Mutational analysis of a nanobody against an Anaerococcus hydrolase

The target is a hydrolase from Anaerococcus, or possibly one domain of it: MKYKIIIFDMDGLMLDTEKFYYESWFKFSKDYDFVYSNEKRKLLAGMNGPTIRNIIAKELGSEQKAKELRENLENYRREYFLNFKGDLKKEGLINLLDYLKENEIDAVVASSSSREKISYLLKNQNIDRYFKFVVSGHEVENGKPDPDIFIEALNQAGYKKEEALILEDSYNGYKAAKASGMDYIIIHDSSFEKDFDADCEASNLNEVINIIGE

The starting binder is a nanobody, numbered sequentially along its chain: EVQLLESGGGEVQPGGSLRLSCAASGFTFSGYSMSWYRQAPGKQREWVSTINDKGNINYAESVKGRFTISRDNAKNTLYLQMSSLRAEDTAVYYCAARQIFPPDDDFKIVNSGYYWGQGTLVTVKP

Backbone model:
């Protein structure tokens, strides 16, 4: 098989978390005079915390307010997901993960979220044991749209660039994947209207099985 | 307790060779991807090479053809054979183990998800 490793983004690709992330911004908008929108979602989704905080700080004219907004937002999201009892898994995820396991293809996560957040979400959804390791966007010098997170995942895995496939859903993730020089497939998050075009797309994670099996 | 102990550093002339070793304990060595990183004075730590648990190997472009990574799972030891050394190879060399996921029991996730050795200094004379 061509691919020996599949590098998964998490939010919006494997897990239907972006809808709650989008809605959670509005809980704090009155307190911080920060207006969220679909245009801001396209700009910010897939970026790491420090990059997002810097953008907010420029808009608000205050690094302190940006810090407080982000901390309150992340605490709110953490409490929600730690107690979440439902199913967040995107269509075809388990089928794809089982296929990879059966074919001895390594699966890893490369997510802009903190290592703690990646860990509790994967454990909450009972998919943690599918993954060889995870890379957090907090652990690389430059977050998406820079390719650092994907290059770090590849370096840790010990495979060649042409043996890796990246799965992503966000515009920033697409730019990072493209800049990495690895193959990629974009699966747009079905919770939102499509807002960019990519040169390699799939409708859901089941279709990835057909692509990597060829 | 996870421990990684590098050795084999020292001074060498340009074009010379050194062999670094990293003795590992406190984990099942054969199940881990093992890497070498290096850090020159005033610079960021950079990846040099990885050998994974299946024996696949990759190198940074700057060292391809000059450095050879290997492991001996029976001795729990990682090696880096360095040849054709250049002044720009002068650095502290670090052994690193990528912590597996999910981590079992007493393994605590540290910054970057690596366990790091103390480093061994390699100096290539001008």
């Amino acid at each position: 098989m061509k691919y020996k490793i599949i590098i998964f983004d998490m939010d919006g690709l494997m897990l239907d978390t972006e809808k709650f992330y989008y809605e959670s911004w509005f809980k704090f908008s009155k307190d911080y005079d920060f207006v969220y929108s679909n245009e801001k979602r396209k700009l910010l989704a897939g970026m790491n915390g420090p990059t997002i905080r810097n953008i907010i700080a420029k808009e608000l004219g205050s690094e302190q307010k940006a810090k407080e907004l982000r901390e309150n937002l992340e605490n709110y999201r953490r409490e929600y997901f730690l107690n979440f009892k439902g199913d967040l898994k995107k269509e075809g995820l388990i089928n794809l993960l089982d296929y990879l396991k059966e074919n001895e293809i390594d699966a890893v996560v490369a997510s802009s979220s903190s290592r703690e957040k990646i860990s509790y979400l994967l454990k909450n959804q009972n998919i943690d044991r599918y993954f060889k390791f995870v890379v957090s966007g907090h652990e690389v010098e430059n977050g998406k749209p820079d390719p650092d997170i994907f290059i770090e995942a590849l370096n840790q895995a010990g495979y060649k660039k042409e043996e890796a496939l990246i799965l992503e859903d966000s515009y920033n993730g697409y730019k990072a994947a493209k800049a990495s020089g690895m193959d990629y497939i974009i699966i747009h998050d079905s919770s939102f209207e499509k807002d960019f075009d990519a040169d390699c797309e799939a409708s859901n994670l089941n279709e990835v099985i057909n692509i990597i099996g060829e | 307790e996870v421990q990684l102990l590098e050795s084999g550093g020292g001074e060498v002339q340009p074009g010379g060779s050194l062999r670094l070793s990293c003795a590992a304990s406190g984990f099942t060595f054969s199940g881990y991807s093992m890497s070498w990183y290096r850090q020159a004075p005033g610079k960021q730590r950079e990846w040099v090479s990885t050998i994974n648990d299946k024996g696949n190997i990759n190198y940074a472009e700057s060292v391809k053809g000059r450095f050879t990574i290997s492991r001996d799972n029976a001795k729990n030891t990682l090696y880096l054979q360095m040849s054709s050394l250049r002044a720009e190879d002068t650095a502290v060399y670090y052994c690193a183990a990528r912590q597996i996921f999910p981590p079992d029991d007493d393994f605590k996730i540290v910054n970057s998800g690596y366990y790091w050795g103390q480093g061994t200094l390699v100096t290539v004379k001008p």

All structures and outcomes described here are predictions from a structural model, and none has been verified by measurement.

The first step makes the mutations I100Y/I109Y in the binder's CDR3, where I100 only grazes target K132 and I109 rests against target R115. The variant shows essentially unchanged predicted binding, so the starting sequence remains the working design. Y100 lies more fully against K132, but Y109 finds no stable partner, and binder F101 and P102 lose contacts. The gain and the losses may roughly cancel.

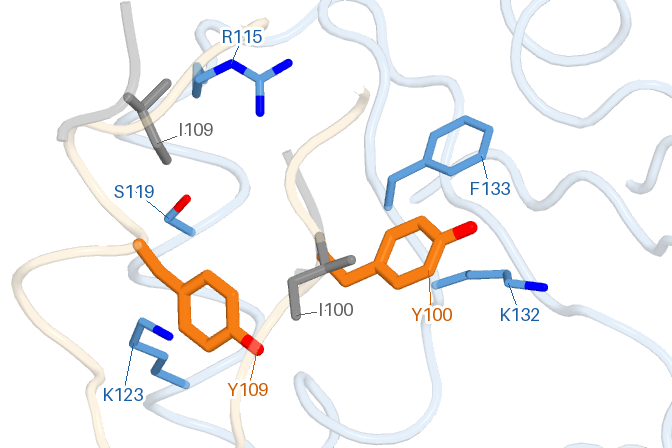
I100Y/I109Y near target R115, S119, K132 and F133, with old side chains in gray, new ones in orange and target residues in blue. The close-ups each come from a single predicted structure, whose polar contacts are dashed; the discussion ignores those that don't recur across predictions.

Step two, D53R/G113Y, replaces a CDR2 aspartate that forms a salt bridge with target K132 and a CDR3 glycine in marginal contact with target R115. Predicted affinity is far lower than that of the working design, and the pair is discarded. The variant cannot be placed reliably on the target. Arginine could repel K132, or tyrosine could distort the loop at the glycine, but the two effects cannot be separated.

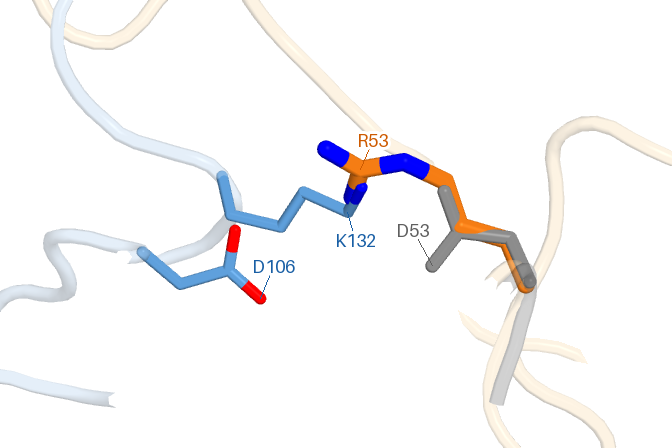
D53R, overlaid on the earlier pose beside target D106 and K132.

Step three makes N52D/N58I in CDR2. These asparagines hydrogen-bond to the target backbone at A157 and Y159, respectively, and N58 also lies against target G158. The mutations are expected to make a much looser binder and are not kept. No dependable binding arrangement emerges. Plausibly the backbone bonds suffer, since aspartate lacks the donor group of an amide and the isoleucine side chain cannot hydrogen-bond at all.

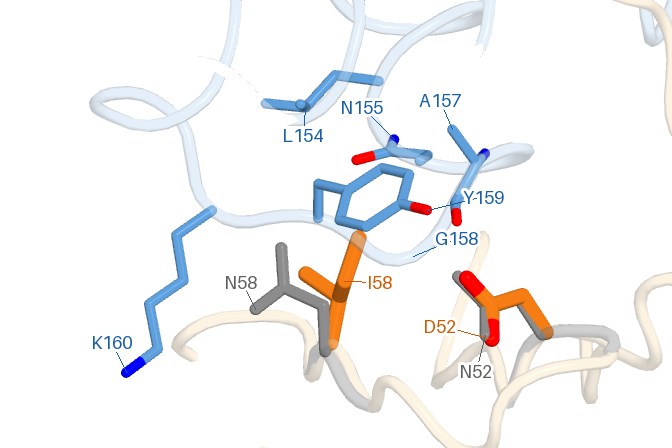
N52D/N58I, overlaid on the earlier pose along target A157, G158 and Y159.

Step four introduces F101N/S112Q in CDR3. F101 sits against target S119, L122, D128, F133 and V134 and pairs its backbone with that of target K132, while S112 only brushes target R115 and E139. The variant shows better predicted binding and becomes the working design. The binder shifts, leaving N101 in slight contact with K132, while Q112 bonds to the K132 backbone and leans on F133. Binder D53 loses its salt bridge, but binder I109 now covers S119, L122 and V134. The loop thus seems to gain a polar anchor while keeping much of the phenylalanine's patch occupied, although neither mutation can be credited alone.

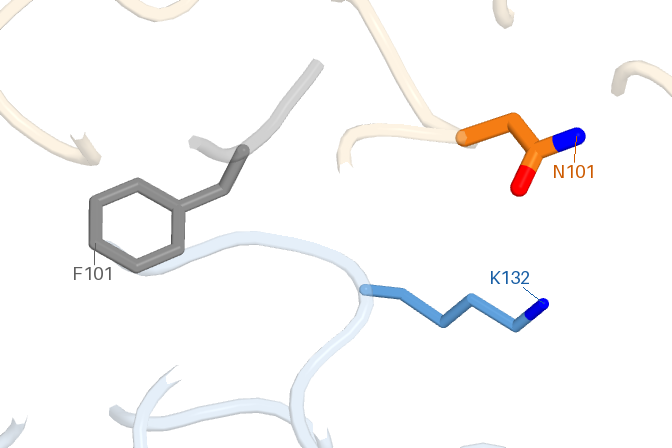
F101N beside target K132, with the old binder overlaid on the new pose.

Step five, P102T/D104R, alters CDR3 residues that scarcely reach target K132 and R129, respectively. Computed affinity is similar, and the working design stands. Neither new residue holds a lasting contact, which suggests that these positions contribute little in this pose.

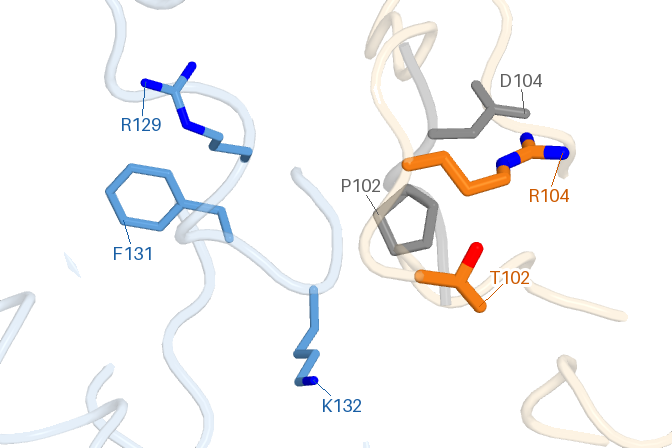
P102T/D104R near target R129, F131 and K132.

Step six makes K54E/I109L. In CDR2, K54 forms a salt bridge with target D106, while in CDR3, I109 covers target S119, L122 and V134 and bonds through its backbone to target R115. The pair is predicted to loosen binding greatly and is dropped. The pose shifts, E54 has no stable partner, L109 only skims R115, and binder T50 loses its bond to the backbone of target N155. Repulsion between E54 and D106 is a likely cause.

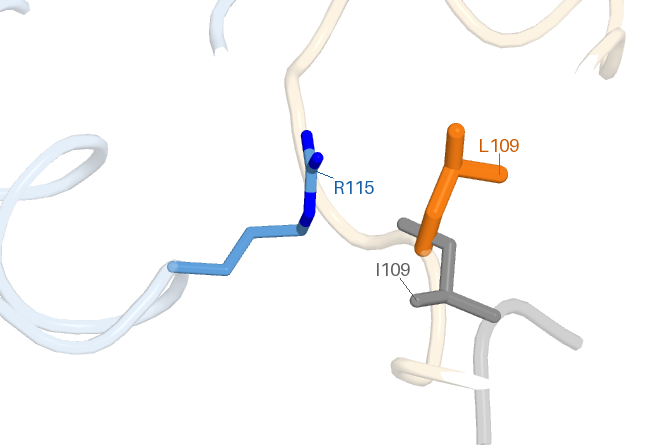
I109L near target R115, with the old binder overlaid on the new pose.

Step seven, K54R/I109L, replaces the same bridging lysine and packed isoleucine. This variant shows about the same predicted binding as the working design and is not adopted. R54 keeps the bridge to target D106, though close to the like charge of target K132, and L109 settles against target L122, D128 and V134. Because this variant differs from the previous one only at position 54, the comparison supports a preference for positive over negative charge there.

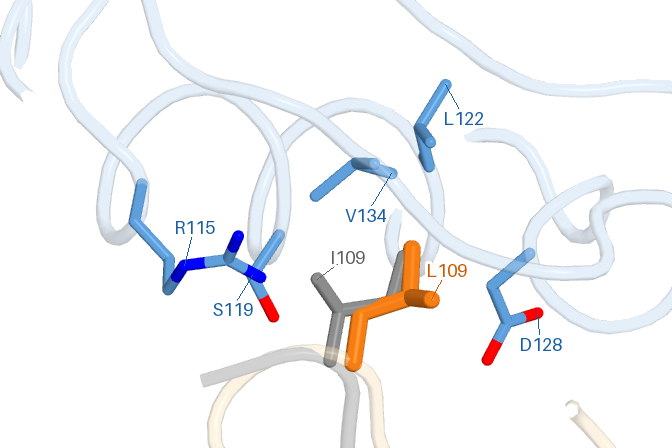
I109L among target R115, S119, L122, D128 and V134.

Step eight, K54R/V110E, again changes the partner of target D106, together with a CDR3 valine that lightly touches target R115 and S119. Predicted affinity is similar, leaving the working design in place. R54 bridges to D106 and bonds to the backbone of target E104, and E110 hydrogen-bonds to S119. That added bond may do no more than repay the cost of drawing a carboxylate away from water.

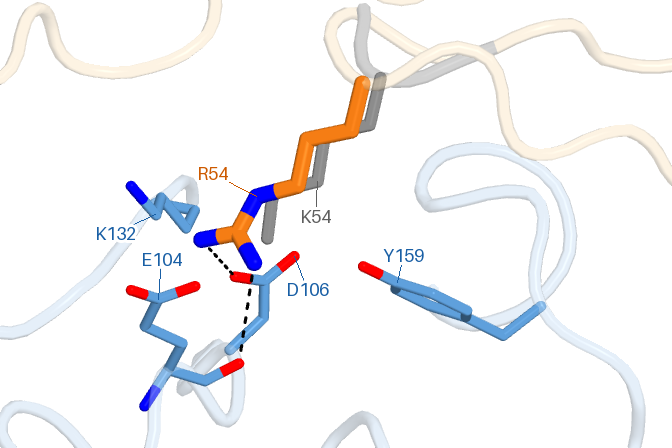
K54R with target E104, D106, K132 and Y159.

Step nine makes S35T/I100Y. S35 in CDR1 grazes target N155, and I100 in CDR3 rests on target K132 and F133. The mutations are expected to give a far looser binder and are set aside. T35 grazes target Q156, Y100 keeps the isoleucine's partners, and binder D53 regains its bridge to K132. These contacts do not explain the loss.

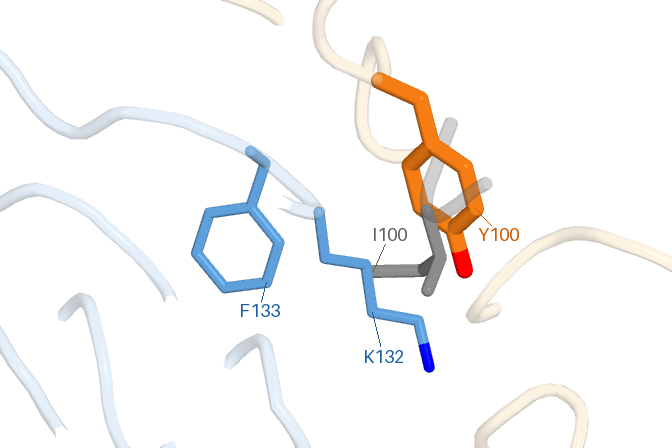
I100Y beside target K132 and F133, with the old binder overlaid on the new pose.

Step ten introduces T50K/R98Y. T50 in CDR2 bonds to the backbone of target N155 and sits against target G158. R98 in CDR3 lies on target F133 and bonds to target Q156, near the like charge of target R115. The variant shows much poorer predicted binding and is rejected. Its placement on the target is uncertain. A long, charged lysine may not fit where threonine approaches the backbone so closely, although removing the arginine could also matter.

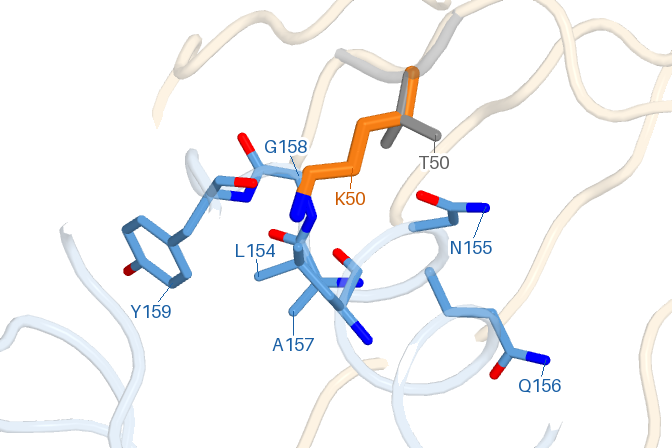
T50K, overlaid on the earlier pose beside target N155, Q156 and G158.

Step eleven makes D105V/I109L in CDR3, where D105 scarcely meets target R129 and I109 covers the patch around target L122 and V134. Modelled affinity is far lower, and the working design is retained. V105 brushes target K123, L109 has no persistent contact, and binder Q112 loses its hold on target K132 and F133. Since leucine is tolerated in step seven, the aspartate may help to maintain the loop's shape despite touching so little.

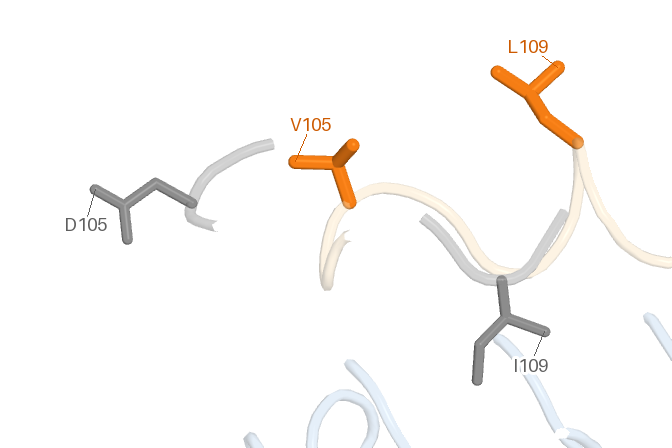
D105V/I109L, with the old binder overlaid on the new pose and no target residue near enough to draw.

Step twelve, V110I/Y114K, also falls in CDR3. V110 lightly touches target R115 and S119, whereas Y114 hydrogen-bonds to target E152 and Q156 and rests against the latter. The pair is predicted to make a much looser binder and is not carried forward. The nanobody adopts a different pose, with I110 against R115 and K114 lacking a steady partner. Lysine might seem suited to E152, but it probably cannot replace the tyrosine's flat ring and well-placed hydroxyl.

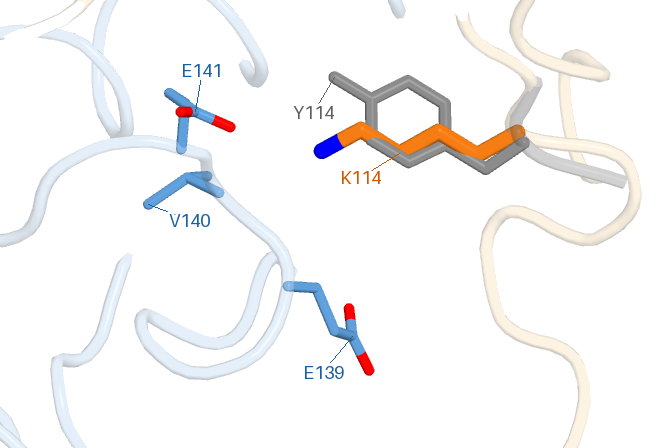
Y114K near target E139, V140 and E141, with the old binder overlaid on the new pose.

Step thirteen, I100V/D105S, changes the CDR3 isoleucine lying on target K132 and F133 and the aspartate just reaching target R129. The variant shows essentially unchanged predicted binding and is not adopted. V100 retains K132, S105 still skims R129, and binder D53 recovers its bridge to K132. The charge at position 105 therefore appears dispensable, and any role in loop shape may need only a small polar residue.

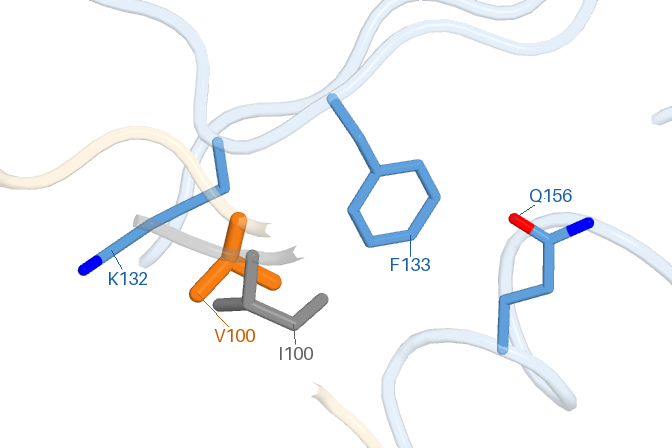
I100V beside target K132, F133 and Q156.

Step fourteen makes S33N/I109L. S33 in CDR1 bonds to the backbone of target Q156, and I109 in CDR3 contacts target R115, S119, L122 and V134. Predicted affinity is higher, and this variant becomes the working design. N33 preserves the backbone bond, and L109 lies against target L122, D128 and V134. The longer asparagine may reach its partner with better geometry. Leucine brings no gain in its other pairings, which points to N33 or the combination, but neither mutation is tested alone.

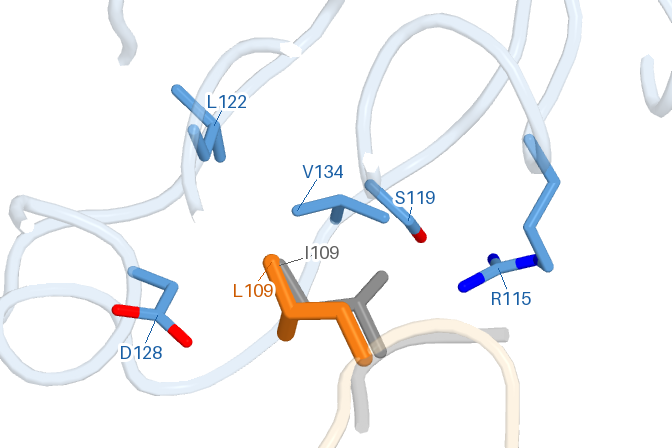
I109L with target R115, S119, L122, D128 and V134.

Step fifteen introduces R98V/L109Y in CDR3, replacing the arginine that engages target F133 and Q156 and the leucine on target L122, D128 and V134. The mutations are expected to make a looser binder and are discarded. V98 touches F133 and Q156 without the hydrogen bond, and Y109 merely grazes target R115. Either loss could contribute. Tyrosine at 109 may be tolerated in step one because binder F101, rather than residue 109, covers the nonpolar patch in that design.

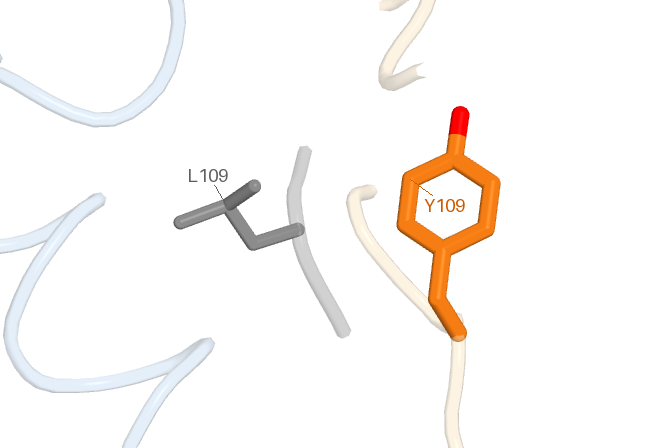
L109Y, with the old binder overlaid on the new pose and no target residue near enough to draw.

Step sixteen makes T50K/N58Y in CDR2. T50 bonds to the target backbone at N155, while N58 does so at Y159 and rests against target Y159 and K160. The variant shows far poorer predicted binding and is not kept. No reliable pose is found. Both variants containing T50K fare this way, consistent with crowding near target G158, although each also replaces another hydrogen-bonding residue.

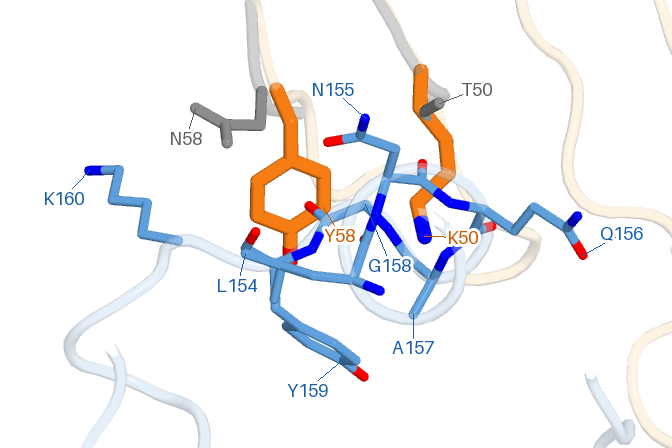
T50K/N58Y, overlaid on the earlier pose along target N155, G158, Y159 and K160.

The best design overall is that of step fourteen, carrying S33N/F101N/I109L/S112Q. It is predicted to bind far better than the starting nanobody, and its interface is modelled with confidence. Its sequence is: EVQLLESGGGEVQPGGSLRLSCAASGFTFSGYNMSWYRQAPGKQREWVSTINDKGNINYAESVKGRFTISRDNAKNTLYLQMSSLRAEDTAVYYCAARQINPPDDDFKLVNQGYYWGQGTLVTVKP

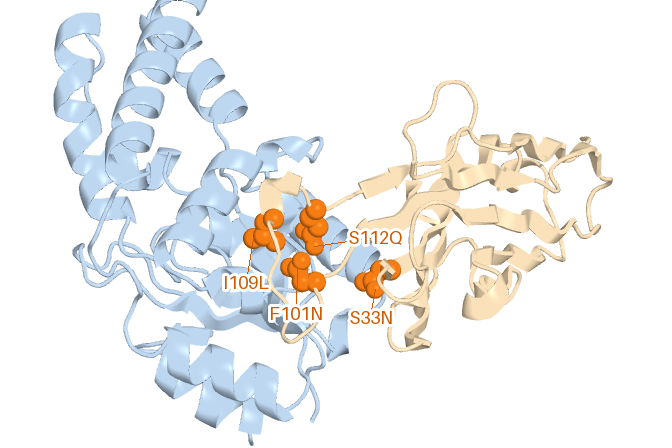
The whole final complex, with the target in pale blue, the binder in pale orange and the side chains of S33N/F101N/I109L/S112Q as orange spheres.

Taken together, the predictions favor compact polar side chains along the target backbone from N155 to Y159, supplied by binder N33, T50, N52 and N58. They also favor lysine or arginine at binder position 54, opposite target D106. Framework residues Y37, Q44 and W47 meet target E152, E141 and N155, respectively, though their importance is untested.

In CDR3, the favored arrangement places leucine or isoleucine at 109 over target L122 and V134, and the amides N101 and Q112 against the target backbone around K132. Binder R98 and Y114 combine packing with hydrogen bonds around target F133, E152 and Q156. With the caveat that every mutation is made in a pair, the predictions argue against bulky or newly charged residues at binder positions 50, 52 and 58, charge reversal at 53 or 54, valine at 105, and loss of R98 or Y114. Even the conservative S35T warrants caution, whereas positions 102 and 104 appear tolerant of change.